# Designing a nanobody against a PIN domain protein

An aspartate sits beside a hydrophobic patch on the target, a PIN domain-containing protein from Thermoplasmatales. Every binding effect and structure described here is computed, not measured.

Target: MEKKYLIDGASLIKIFLIKPDSAIDFIENSCIIESCYSEIGDLISNRCSMEEAEDEKARITSLGDDLIDILKSVEIVPVLWDDFKTMLNIAIYKKLNFKEVSYLWAAKENKLILITDSQRISKAAVELDITAKTVEDI

Starting nanobody: QVQLVETGGGLVQPGGSLRLSCTASGFTLSSASVTWYRQAPGKQRELVAVIRFITGKTNYTDSVRGRFTISRDNTKNMVYLQMNSLKPEDTAVYYCNVSWSSSWGQGTQVTVSS

The predicted pose of the binder on its target:
């Protein structure tokens, strides 16, 4: 079955916070790019390393475990090296970092609706004829 | 809003058993890993048992392994902690929570005294 959404790491975490009952169904209809793994890893590891309370550390660790389980079953769409020059031109022209462009390009190439709370990405998405929505909009 | 309610605590003699229940309003427990914690007087809240939502795998802190069993009943939207062979050191307020929520319920008191 063809997937409908491309979701970034922050939005993947947020959908459980604000739409827990629909989160699994939504994620089953979504893709990620490979960098999403390191985005989530950084969020969890940074939060846990700064935490001293045992109950909060255990909770954050459990959140990381849940996200890892989810990511094992989520389709990864590739960002191909053949597209690198085009992506680099977009990054330079739109003044975006390469991760931001990777989401935009992956969404465009795969005709996916991009789920992100990033204003920078959303603004660029309009200019590139890419549909972008927030977790709140779903 | 996510709300978790713990029930089933009480006073029990050493070697006895209790079954704690965790219910939720505002979401379905099968969509989240559920962890039981406990807080003894003067101590920090600590992990006791977890049931993971995708895999269903369970894990336990060493002091309760083999005595406590966490389980899930999705038809009733409930998670349980079956506590057997209770010891005085199990005396605590028991809480359940989900991985993505920092909000806590009132807990349920378990007292094991001879």

That aspartate, Asp66, hydrogen-bonds to nanobody Ser33 and Ser99. Numbering is sequential along each chain. All substitutions are in the nanobody, and each trial starts from the parent, the best design so far.

## p.Ile54Lys, p.Trp100Phe

Problem: What do a positive charge in CDR2 and a smaller CDR3 ring do?

Solution: The variant is predicted to bind more tightly and becomes the parent. Lys54 trades packing against target Ile70 for a salt bridge to target Glu28. Phe100, like tryptophan, touches target Phe16, Leu17 and Pro20. Either substitution could be responsible.

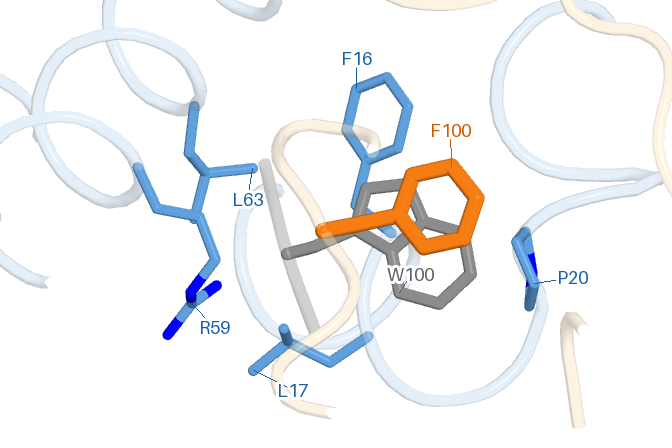
p.Trp100Phe, old side chain gray and new orange, with target Phe16, Leu17 and Pro20 in blue. Only one of the repeated predictions is pictured each time, with dashes for its possible hydrogen bonds; some don't hold up in repeat predictions, and the text doesn't count them.

## p.Ser31Thr, p.Phe100Trp, p.Ser101Pro

Problem: What if tryptophan returns, with a neighboring proline and a CDR1 threonine?

Solution: The design scores far below the parent. Both serines had only grazed the target. Proline may distort CDR3, but no reliable bound structure emerges to show this.

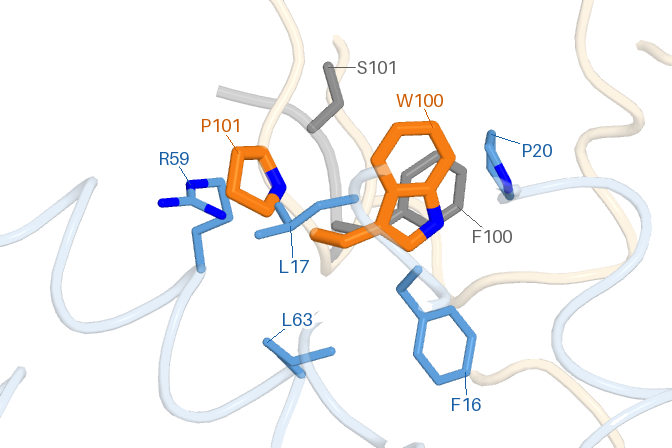
p.Phe100Trp and p.Ser101Pro, with target Phe16, Pro20 and Arg59.

## p.Lys54Thr, p.Ser99Ile

Problem: How do branched side chains fare in CDR2 and CDR3?

Solution: They come out far behind in the prediction, with the nanobody's placement uncertain. Threonine cannot keep the salt bridge to target Glu28, and isoleucine has no hydroxyl for target Asp66.

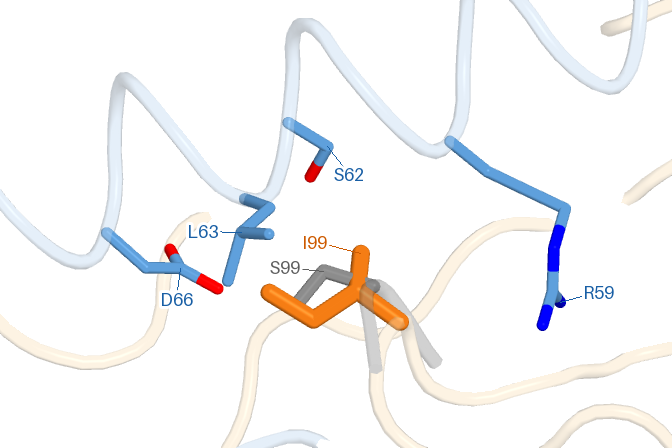
p.Ser99Ile, with target Ser62, Leu63 and Asp66.

## p.Ser33Glu, p.Ser99Gly

Problem: What happens when both serines facing target Asp66 change?

Solution: The modelled interaction gets much weaker, and its geometry is unreliable. Glutamate in CDR1 probably repels the aspartate, while glycine removes a hydrogen-bonding side chain.

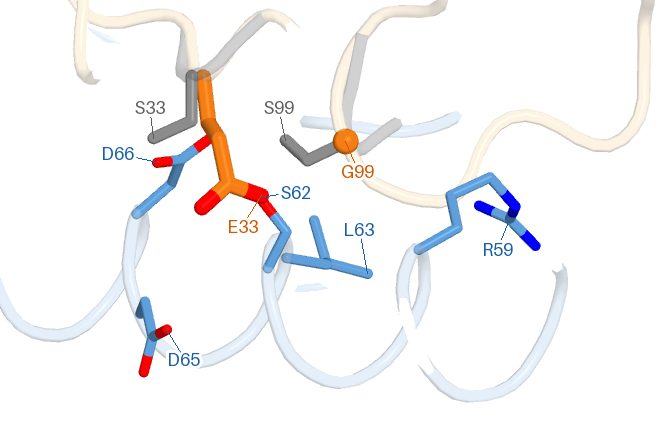
p.Ser33Glu and p.Ser99Gly overlaid on the parent's pose, with target Ser62 and Asp66.

## p.Asn97Arg

Problem: How does arginine fare at the base of CDR3?

Solution: It scores below the parent. Asn97 only brushed target Arg59. Arginine forms a salt bridge with target Glu56 and hydrogen-bonds to the backbone of target Asp55, but lies against the like-charged Arg59. Nanobody Arg45 also loses its packing against Asp55. These costs may outweigh the gains.

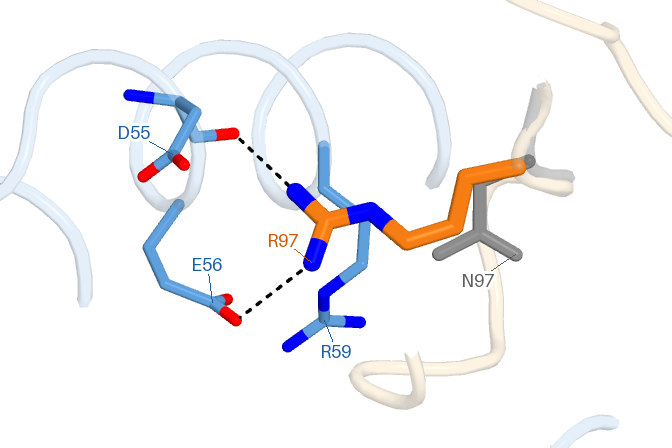
p.Asn97Arg, with target Asp55, Glu56 and Arg59.

## p.Val98Asp, p.Ser99Met, p.Phe100Val

Problem: What follows from replacing three consecutive CDR3 residues?

Solution: Predicted binding is far weaker, with no dependable complex. Possible causes include losing the hydroxyl facing target Asp66 and the ring against target Pro20.

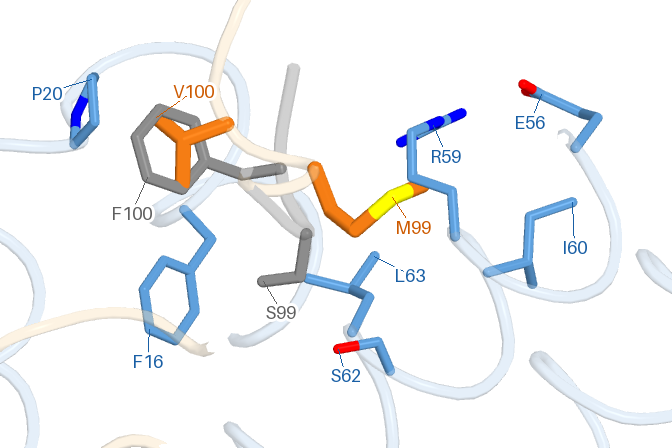
p.Ser99Met and p.Phe100Val overlaid on the parent's pose, with target Phe16, Pro20 and Leu63.

## p.Ser99Asn

Problem: What does another polar residue do at position 99?

Solution: The variant is predicted to bind much more weakly. Asparagine retains serine's contacts with target Arg59, Ser62, Leu63 and Asp66 and adds hydrogen bonds to Ser62, so the contacts do not explain the drop. Space may be tight.

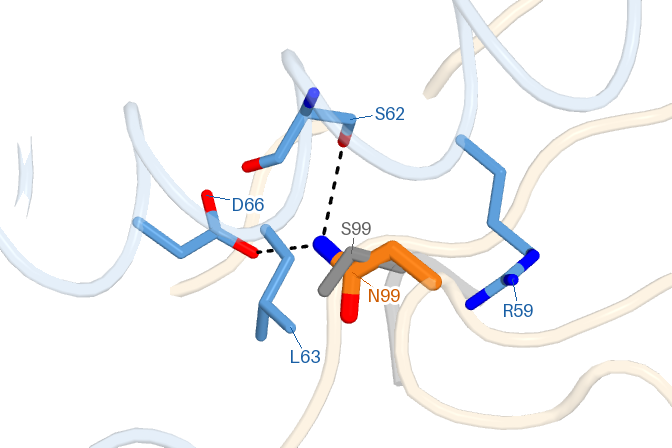
p.Ser99Asn, with target Arg59, Ser62, Leu63 and Asp66.

## p.Gly26Lys

Problem: What does lysine do at the start of CDR1?

Solution: The prediction is essentially unchanged, and the parent stays. Either residue only skims target Asp21, at the interface's edge.

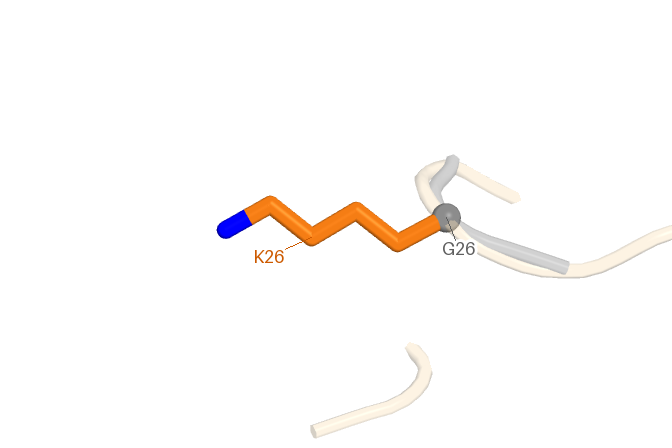
p.Gly26Lys, with no target residue near enough to draw.

## p.Ser31Thr, p.Asn97Ser, p.Ser101Gly

Problem: What if CDR1 gains a methyl group while two CDR3 residues shrink?

Solution: The design scores far below the parent. Previously marginal positions engage, Thr31 with target Ile24 and Ser97 with target Arg59. However, nanobody Ser99 loses its backbone hydrogen bond to Arg59 and its packing against target Leu63, suggesting a costly loop shift.

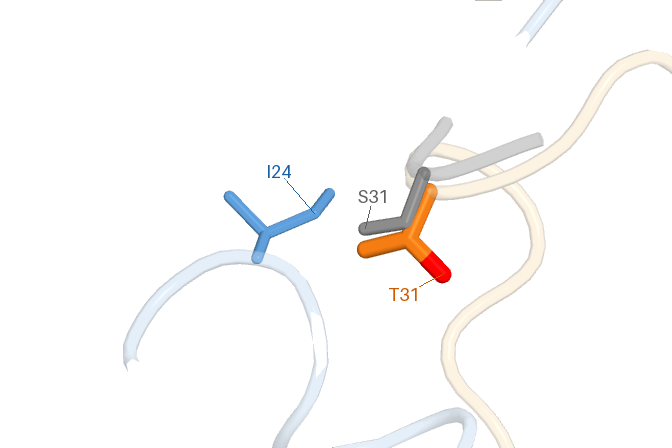
p.Ser31Thr, with target Ile24.

## p.Ser31Trp

Problem: How does a large aromatic residue fare at CDR1 position 31?

Solution: The modelled interaction gets stronger, and the substitution is kept. Where serine made little contact, tryptophan lies against target Phe16, Ile24, Leu63, Asp66 and Ile70 and hydrogen-bonds to the backbone of target Pro20. Covering this largely hydrophobic patch apparently outweighs the packing that nanobody Phe53 loses there.

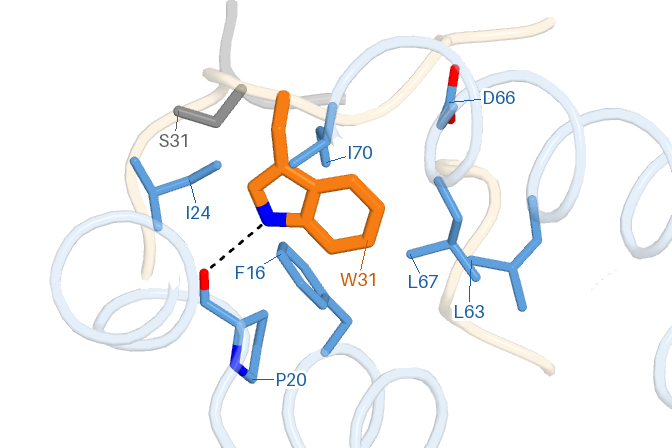
p.Ser31Trp, with target Phe16, Pro20, Ile24, Leu63 and Ile70.

## p.Val50Asn, p.Asn97Gln, p.Ser101Tyr

Problem: What comes of a polar CDR2 residue and two larger CDR3 residues?

Solution: The variant falls far behind in the prediction. Asn50, like valine, hardly reaches the target. Gln97 rests against target Arg59, and position 101 switches from Arg59 to target Leu17. Nanobody Trp31 loses target Leu63, Asp66 and Ile70, a plausible cost even though nanobody Phe53 regains some packing.

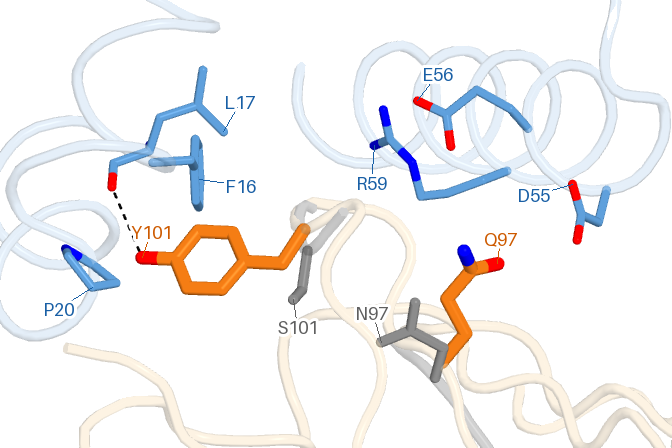
p.Asn97Gln and p.Ser101Tyr, with target Leu17 and Arg59.

## p.Ser33Ile, p.Ser99Ala, p.Ser101Val

Problem: What if three interface serines turn nonpolar?

Solution: The modelled interaction gets far weaker, with no trustworthy placement. Removing both hydroxyls that bond to target Asp66 is a likely cause.

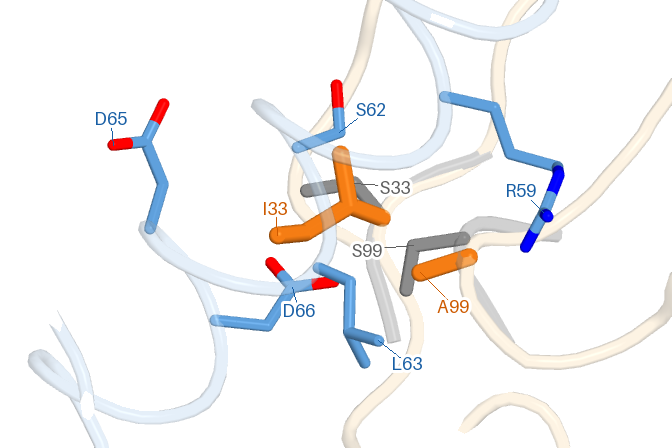
p.Ser33Ile and p.Ser99Ala overlaid on the parent's pose, with target Ser62 and Asp66.

## p.Leu29Phe, p.Trp31Ser, p.Phe100Trp

Problem: What does redistributing the aromatic residues of CDR1 and CDR3 do?

Solution: The design scores far below the parent. Position 29 still makes no lasting contact, and Trp100 adds target Phe16. Ser31 gives up tryptophan's broad coverage, probably the main loss, although nanobody Phe53 returns to the patch.

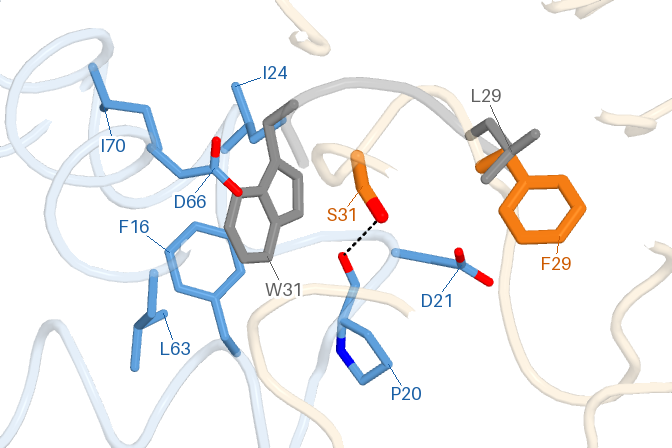
p.Leu29Phe and p.Trp31Ser, with target Phe16, Ile24 and Ile70.

## p.Lys54Ile, p.Asn97Arg, p.Ser101Arg

Problem: What if isoleucine returns to CDR2 alongside two CDR3 arginines?

Solution: The variant comes out ahead in the prediction and becomes the parent. Lys54 had already lost its salt bridge, and Ile54 recovers target Ile70. Arg97 again pairs with target Glu56 beside target Arg59. Position 101 trades a hydrogen bond with Arg59 for one to the backbone of target Leu17. Since Arg97 alone scored below an earlier parent, its value may depend on context, or the other substitutions may offset it.

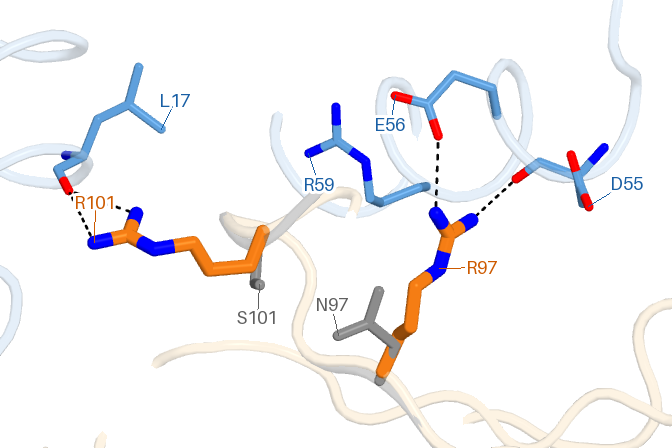
p.Asn97Arg and p.Ser101Arg, with target Leu17, Asp55, Glu56 and Arg59.

## p.Ala32Tyr

Problem: What does another ring next to nanobody Trp31 do?

Solution: The design is predicted to bind far more weakly. Alanine only grazed target Asp66. Tyrosine takes over Trp31's contacts with target Phe16 and the Pro20 backbone, and nanobody Thr28 loses its backbone hydrogen bond to target Asp21. The rings seem to compete.

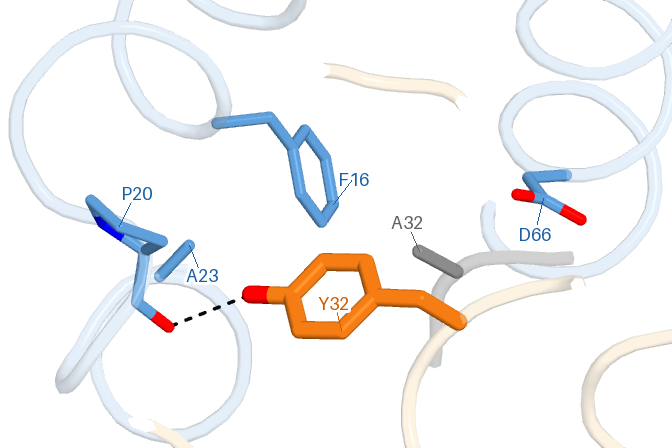
p.Ala32Tyr, with target Phe16, Pro20 and Asp66.

## What this target wants

The best design carries p.Ser31Trp, p.Asn97Arg, p.Trp100Phe and p.Ser101Arg. It scores far above the starting nanobody, with a confidently predicted interface.

Final nanobody: QVQLVETGGGLVQPGGSLRLSCTASGFTLSWASVTWYRQAPGKQRELVAVIRFITGKTNYTDSVRGRFTISRDNTKNMVYLQMNSLKPEDTAVYYCRVSFRSSWGQGTQVTVSS

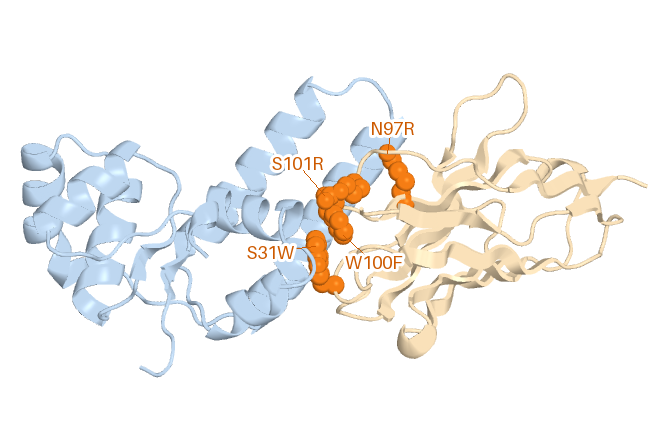
The final complex, target pale blue and nanobody pale orange, with substituted side chains as orange spheres.

The predictions favor tryptophan at nanobody position 31 over the hydrophobic patch, and small hydrogen-bonding serines at 33 and 99 facing target Asp66. Every variant replacing Ser99 scores far lower, though Ser33 never changes alone.

Around this core, nanobody Arg52 pairs with target Asp69, while nonpolar Ile54 and Phe100 meet target Ile70 and Pro20. Arginines at 97 and 101 are supported only in combination with Ile54. The predictions argue against enlarging Ser99, stripping the hydroxyls that face Asp66, or crowding Trp31 with a ring at position 32.